# Mutating a nanobody against an SCP2 sterol-binding domain

The target is an SCP2 sterol-binding domain-containing protein from an Acidimicrobiia bacterium, possibly just one domain of it: MAVQFLSQEYVAAAQEALDGHAGFQGAIADKELALQFKVTEMPDGGDLAYYVNIADGAAAVGLGELEGSDVTVTNSYDTAVGISKGDLNTQMAFMTGKLKVSGEMAKLMLNIAAITELTNAMSGIETEY

The starting binder is a nanobody: QVKLEESGGGLVQAGGSLRLSCAASERSLSRSNMAWFRQAPGAEREFVAVINAIGGTTYYADSVKGRFTISRDNAKVTVYLQMNNLKREDTAVYFCAVFPPQPDKLFGFLFIYWGQGTQVTVSS

Here is the predicted structure of the unmutated complex.
Amino acid sequence: MAVQFLSQEYVAAAQEALDGHAGFQGAIADKELALQFKVTEMPDGGDLAYYVNIADGAAAVGLGELEGSDVTVTNSYDTAVGISKGDLNTQMAFMTGKLKVSGEMAKLMLNIAAITELTNAMSGIETEY
Amino acid sequence: QVKLEESGGGLVQAGGSLRLSCAASERSLSRSNMAWFRQAPGAEREFVAVINAIGGTTYYADSVKGRFTISRDNAKVTVYLQMNNLKREDTAVYFCAVFPPQPDKLFGFLFIYWGQGTQVTVSS
Repeated sequence: MAVQFLSQEYVAAAQEALDGHAGFQGAIADKELALQFKVTEMPDGGDLAYYVNIADGAAAVGLGELEGSDVTVTNSYDTAVGISKGDLNTQMAFMTGKLKVSGEMAKLMLNIAAITELTNAMSGIETEY
Repeated sequence: QVKLEESGGGLVQAGGSLRLSCAASERSLSRSNMAWFRQAPGAEREFVAVINAIGGTTYYADSVKGRFTISRDNAKVTVYLQMNNLKREDTAVYFCAVFPPQPDKLFGFLFIYWGQGTQVTVSS
């Protein structure tokens, strides 16, 4: 059953998708990476934060802000929807300022294999917009 | 390491023309999308033009449509920007960007290579 994008149900589905993805689990075994996501201009106003924290051979997905995140990705809800649906190219979004990235970029680069598998696992979530 | 070598910038009178070139050092980038951006003093970097790897489809910022033409030479892994009827507001540092198509849906920004920039100055 499809879950509403960025709801509590979406976060739970993301956790299950990551836990059940063999490629992702293999890629994170010895990695540490704390990813913070900030989404502005939510449909009902205000902002939303969620995170993916990779440590100790596991990944935790949750709502809210981490203390001491490595990298923060910030975009509007509409931009997040476009990216999640595959309608908006993240390279163009970044180059045009619709998506902003701050923090330890080098740490992202060192973890590209885990990041690629994160994308693969997240793409399998049946999502309602 | 990937190197992008921009050339063709300089000083030109309003109404004049310039042709920018950007050559990538890696043949593995021959099937990448290629784009031009520009940044005027005190302004944010802005999109100018892009040419997609597949099909060669082009897209332009409104401010340059009809005056600028983006093209590519895949054998040389080179992108060009033909700039005609230049205006003073076209004065900026011009940057090329080279990026493979759809490398990662969520984190594609990790796969963008930027040039160092070439100055274009349009005088009256």

Numbering runs sequentially along each chain and follows no antibody scheme. Nothing here is measured in a lab: every structure and effect is a computer prediction.

## The site

The site is largely helical and hydrophobic, and the nanobody meets it mainly through its third binding loop, CDR3. Binder F107 lies against target L35, F37, I115 and L118, and binder F109 against target F94, L99, V101 and L108. Target S84, T90, Q91 and T119 form hydrogen bonds with the loop, while aromatic residues of the nanobody framework cover target M92 and M95.

Each mutant is compared with the parent sequence, the best design up to that point. All mutations are in the binder.

## F99→L and D104→F

Together, the CDR3 mutations F99→L and D104→F are predicted to weaken binding. In the parent, binder F99 rests on target Q91 and M95, and binder D104 hydrogen-bonds to target T119. The mutant gives up both the ring at 99 and the carboxylate at 104. It has no reliably modelled complex, and either loss could be responsible. The parent is kept.

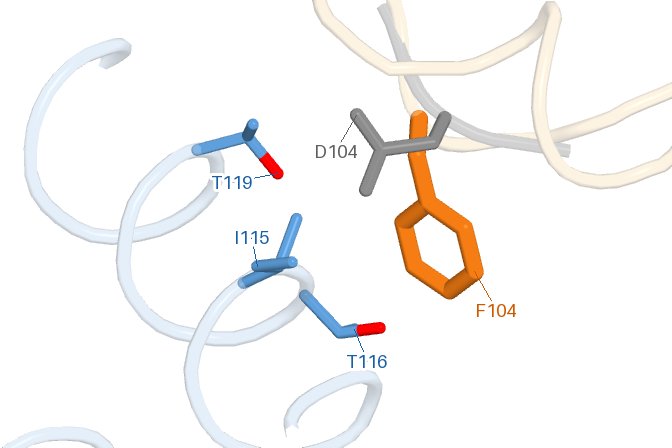
D104→F near target I115, T116 and T119, with the old side chain gray, the new one orange and target residues blue. The close-ups each come from a single predicted structure, whose polar contacts are dashed; the text follows the consensus of the predictions, so the two can differ.

## D104→V and F111→Y

With D104→V and F111→Y, predicted binding is much weaker. Binder F111, also in CDR3, touches target I112 and makes a backbone hydrogen bond to target Q91. Tyrosine adds a hydroxyl there, while valine branches close to the backbone and may strain the loop at 104. The mutant's placement is too uncertain to check this, and neither mutation is retained.

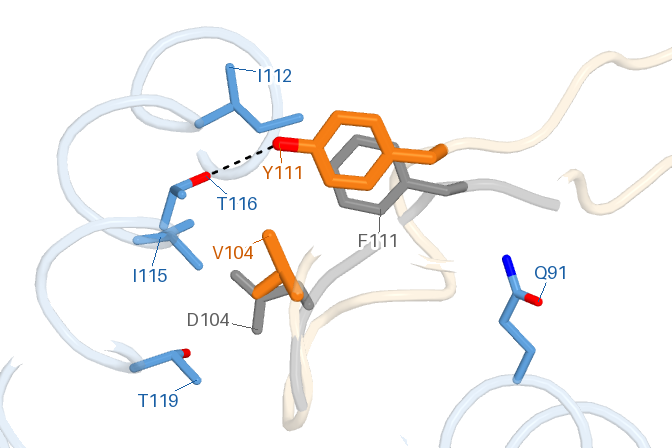
D104→V and F111→Y with target Q91, I112 and T119.

## P100→Y and D104→G

Combining P100→Y with D104→G is expected to reduce affinity, so the parent stays. The backbone of binder P100 hydrogen-bonds to target Q91. Removing a proline and adding a glycine both free the chain, so CDR3 may hold its shape less well, although no dependable structure shows this.

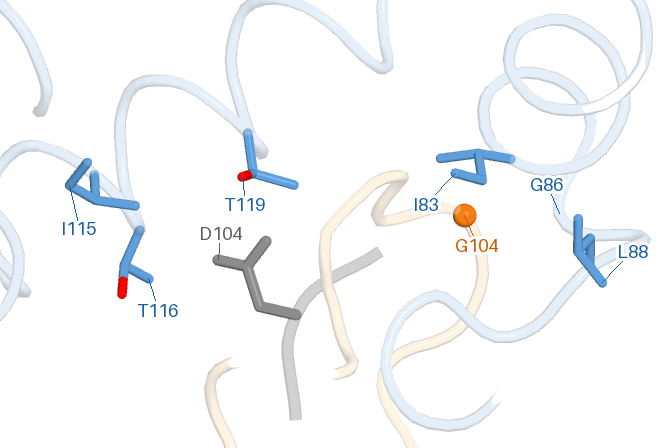
D104→G laid onto the parent's pose, near target I83, T116 and T119.

## L106→I and F111→Y

L106→I with F111→Y leaves computed binding about the same. In CDR3, binder I106 still touches target T119 but loses leucine's contact with target M122. Binder Y111 stays against target I112, without the backbone hydrogen bond to target Q91. This conservative pair seems tolerated but does not replace the parent.

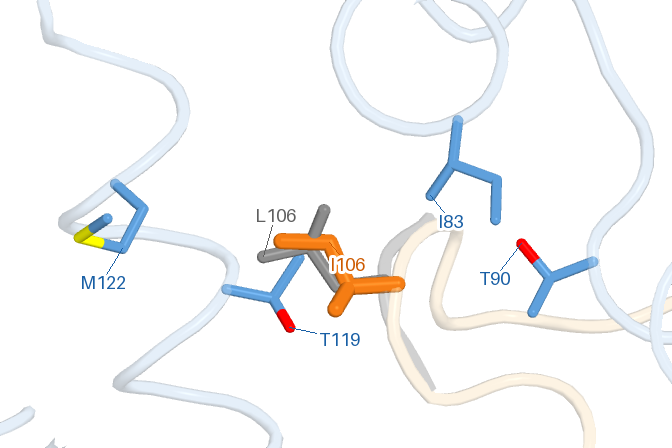
L106→I among target I83, T90, T119 and M122.

## Q102→K and F107→I

The CDR3 pair Q102→K and F107→I is predicted to diminish binding sharply. Binder Q102 only grazes target N89 and Q91, whereas binder F107 sits in a hydrophobic cluster. The smaller isoleucine may fill that space poorly, but with no trustworthy model of the complex, the added charge cannot be excluded. The parent is unchanged.

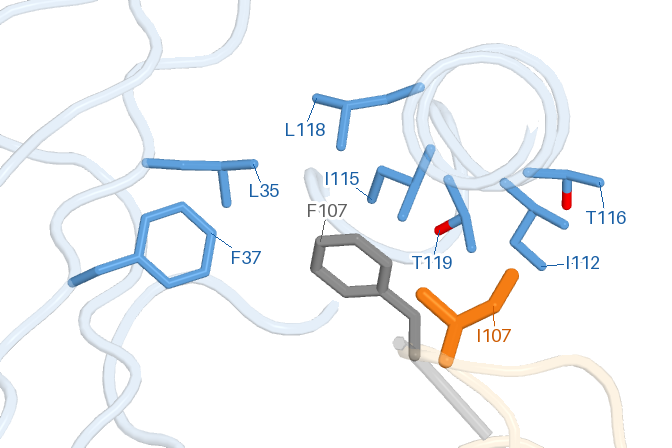
F107→I beside target L35, F37, I115 and L118.

## A53→W and D104→F

Computed binding goes down steeply with A53→W and D104→F, and both are dropped. Binder A53, in CDR2, has no consistent contact with the target, so contacts do not explain any effect there. Phenylalanine at 104 again removes the side-chain hydrogen bond to target T119. Where either bulky ring would settle is unresolved.

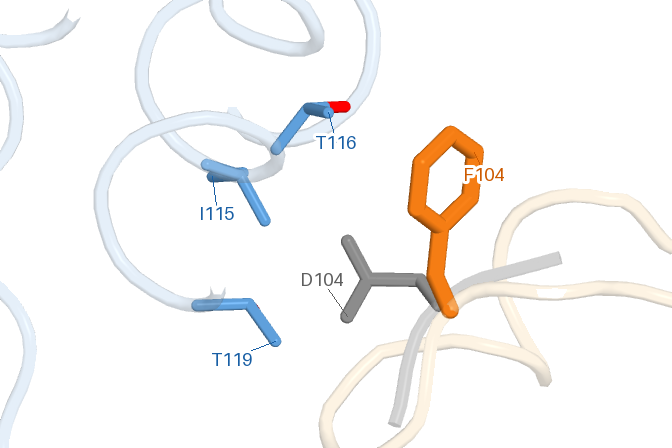
D104→F next to target I115, T116 and T119.

## F99→Y and L106→I

F99→Y together with L106→I is predicted to strengthen binding. Binder Y99 keeps the ring's contacts with target Q91 and M95, and binder I106 again touches target T119 but not M122. The backbone hydrogen bond to target T90 passes from binder G108 to binder K105, and binder F107 loses contact with target F37.

The loop appears to reseat itself. L106→I was earlier part of a neutral pair, which hints at a role for the tyrosine without isolating it. This mutant becomes the parent sequence.

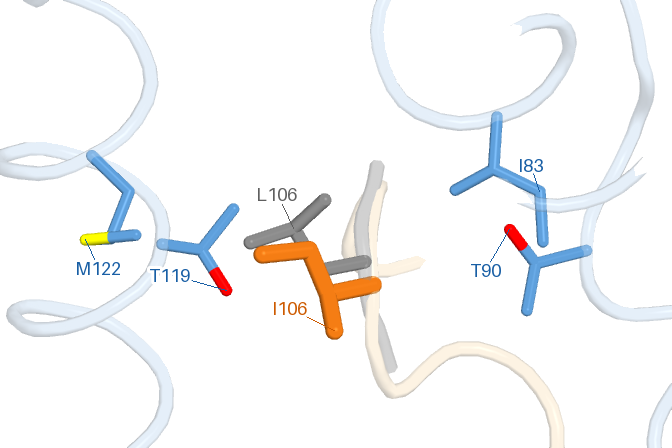
L106→I with target I83, T90, T119 and M122.

## Y99→V and F107→L

Y99→V plus F107→L is expected to reduce affinity greatly, and the parent stands. One binder ring is removed from target Q91 and M95, another from target L35, I115 and L118. No clear binding arrangement emerges. Both replacements are hydrophobic, which suggests that size or flatness also matters in at least one of these places.

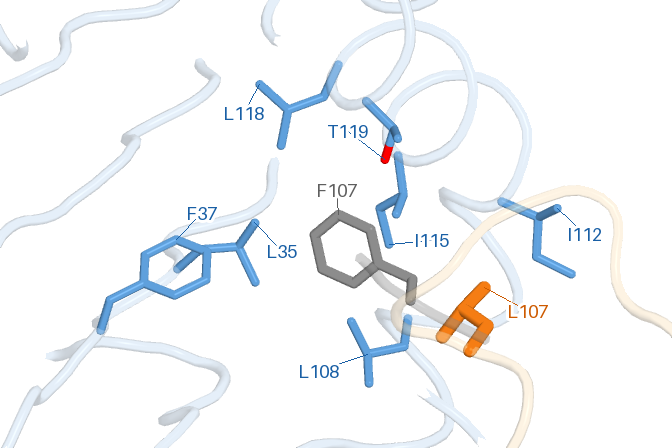
F107→L among target L35, F37, I115 and L118.

## I106→L and F109→Y

For I106→L with F109→Y, predicted binding is far weaker. Binder I106 touches target T119, and binder F109, in CDR3, nestles among target F94, L99, V101, M105 and L108. Leucine at 106 was accommodated at the start, so the cost of burying a hydroxyl at 109 is the likelier cause, though the new contacts are uncertain. The mutant is set aside.

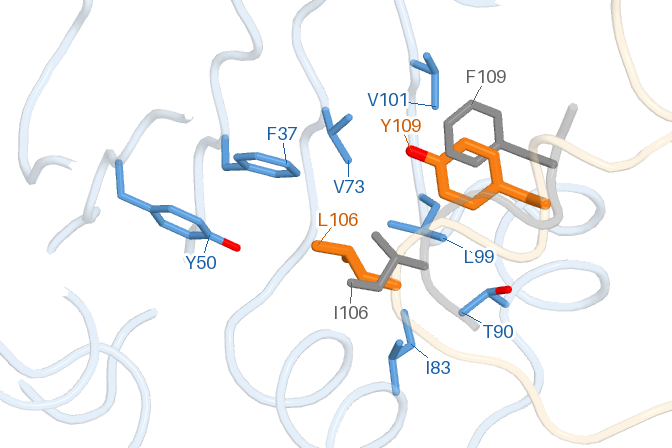
F109→Y and I106→L with target F37, V73, L99 and V101.

## Y99→F and F109→L

Making Y99→F and F109→L sends computed binding far down, so the parent remains. The first mutation restores the starting ring, which also met target Q91 and M95. The second shrinks the side chain facing target F94 and its neighbours, perhaps leaving a gap. The complex cannot be modelled well enough to tell.

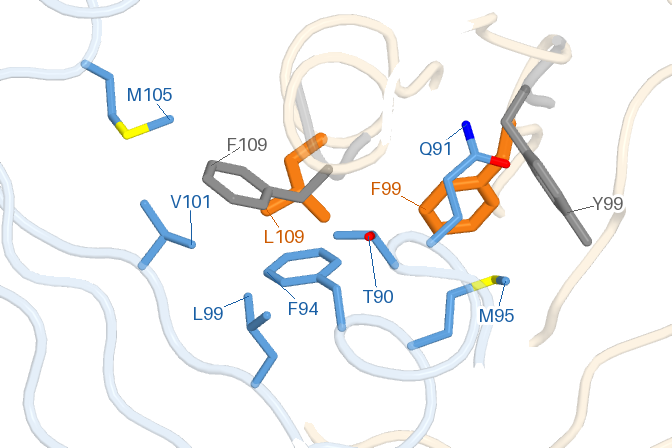
F109→L and Y99→F near target Q91, F94, M95 and V101.

## Y99→V and I106→P

Y99→V and I106→P are jointly predicted to weaken binding severely, and neither is carried forward. Valine offers less surface to target Q91 and M95. Proline, replacing a residue that touches target T119, restricts the backbone and removes its amide hydrogen. Either might unseat CDR3, and the nanobody finds no convincing position.

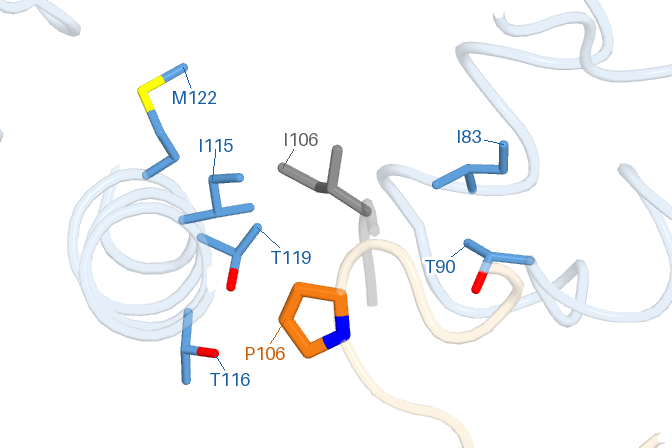
I106→P beside target I83, T90, T119 and M122.

## D104→G and F111→P

A large drop in predicted binding follows D104→G and F111→P. Glycine has no side chain to offer target T119, and proline removes the ring that lies on target I112. Both also change backbone preferences and could distort the loop. The bound geometry is unclear, and the parent is retained.

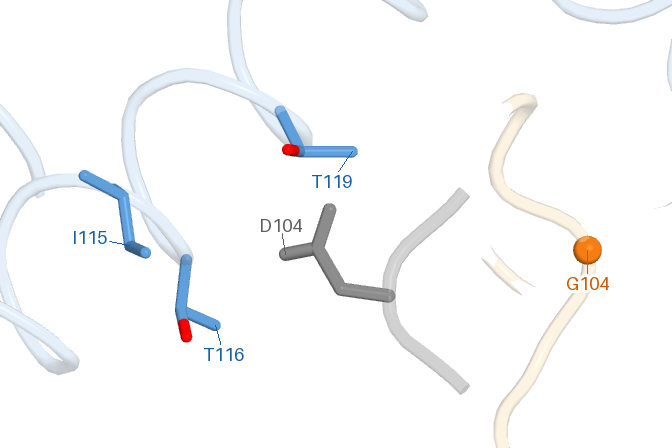
D104→G overlaid on the parent's pose, with target I115, T116 and T119.

## K105→E and I112→H

In CDR3, K105→E with I112→H is predicted to diminish binding greatly. Binder K105 hydrogen-bonds to the backbone of target S84, and binder I112 fits against target Q91, F94 and M95. Glutamate cannot donate a hydrogen bond as lysine does, and histidine brings polarity to a mostly oily patch. Either mismatch is plausible, but no reliable structure separates them. Both mutations are discarded.

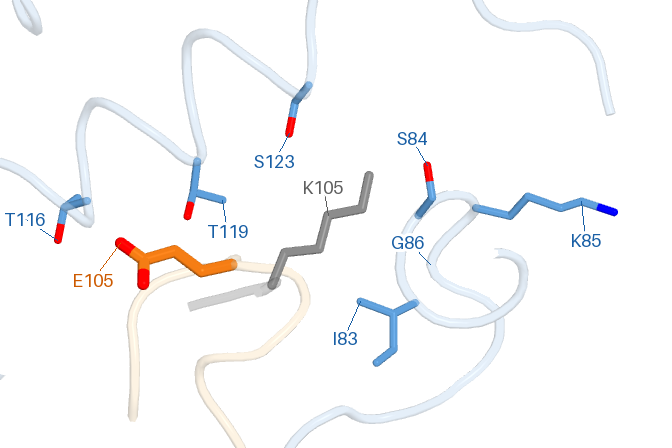
K105→E placed on the parent's pose, near target S84, K85 and T119.

## D104→L and F111→Y

D104→L with F111→Y is expected to enhance affinity. Binder L104 leans on target T116 and hydrogen-bonds to target T119 through its backbone. Binder Y111 keeps touching target I112 and regains the backbone hydrogen bond to target Q91.

Other contacts shift too. Binder I106 moves from target T119 to F37, and binder K105 shifts its packing from target S84 to T119. Binder P103 leaves target Q91, and binder V50 meets target M92.

Aspartate at 104 is therefore dispensable in this setting. Leucine may fit where phenylalanine, valine and glycine do not, but each comes with a second mutation and the parents differ. This mutant is the new parent sequence.

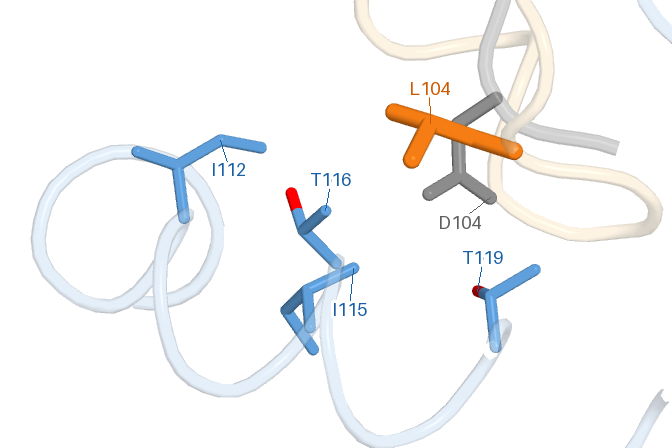
D104→L with target I112, I115, T116 and T119.

## V50→S and Y111→F

Computed binding goes up with V50→S and Y111→F, and both are kept. In CDR2, binder S50 only brushes target M92, where valine made firm contact. Binder F111 retains its interactions with target Q91 and I112 and adds target M109. Phenylalanine may suit that nonpolar surface better in this loop arrangement. The contacts show no benefit from serine, but its contribution cannot be separated.

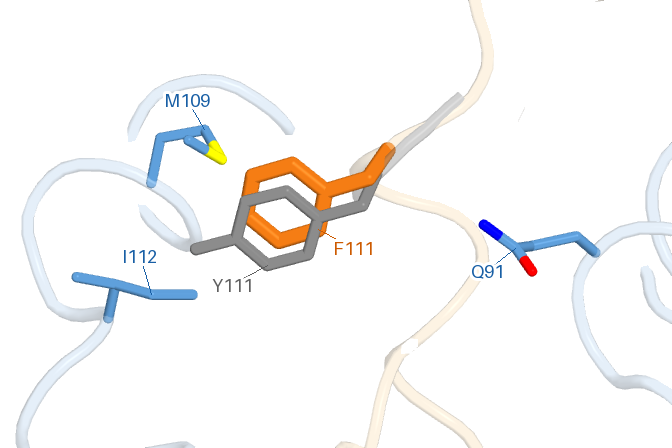
Y111→F beside target Q91, M109 and I112.

## The resulting design

The last mutant is the best overall, with predicted binding far stronger than at the start. It carries V50→S, F99→Y, D104→L and L106→I: QVKLEESGGGLVQAGGSLRLSCAASERSLSRSNMAWFRQAPGAEREFVASINAIGGTTYYADSVKGRFTISRDNAKVTVYLQMNNLKREDTAVYFCAVYPPQPLKIFGFLFIYWGQGTQVTVSS

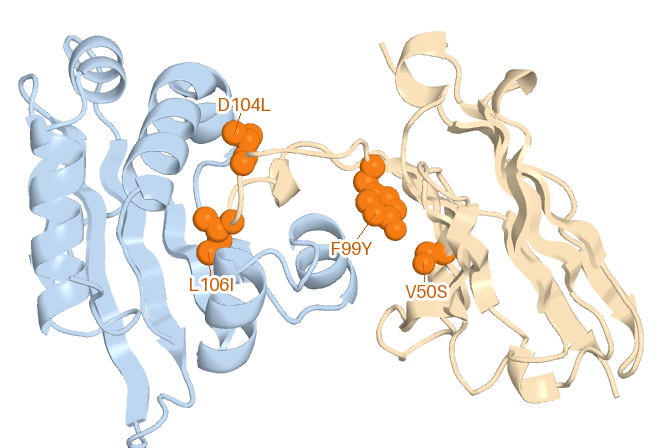
The final complex, with the target pale blue, the binder pale orange and side chains that differ from the start as orange spheres.

## What this target wants from a binder

The predictions favor a hydrophobic CDR3 located by backbone hydrogen bonds. They favor phenylalanine at binder 107, against target L35, F37, I115 and L118, and at binder 109, in the patch around target F94. Binder 99 suits an aromatic ring, probably tyrosine, while 111 accepts either ring and has phenylalanine in the best design.

Aliphatic binder residues L104, I106, L110 and I112 complete the packing, with I106 ending up against target F37, V73 and L99. Framework F37, F47 and W114 cover target M92, M95 and T96. Binder K105 reaches the backbone of target S84, and the loop's own backbone bonds to target T90, Q91 and T119.

The predictions disfavor shrinking the rings at binder 99, 107 or 109, adding polarity at 109 or 112, reversing the charge at 105, and introducing glycine at 104 or proline at 106 or 111. Because every mutant carries a pair of mutations, each of these single-position preferences is an inference.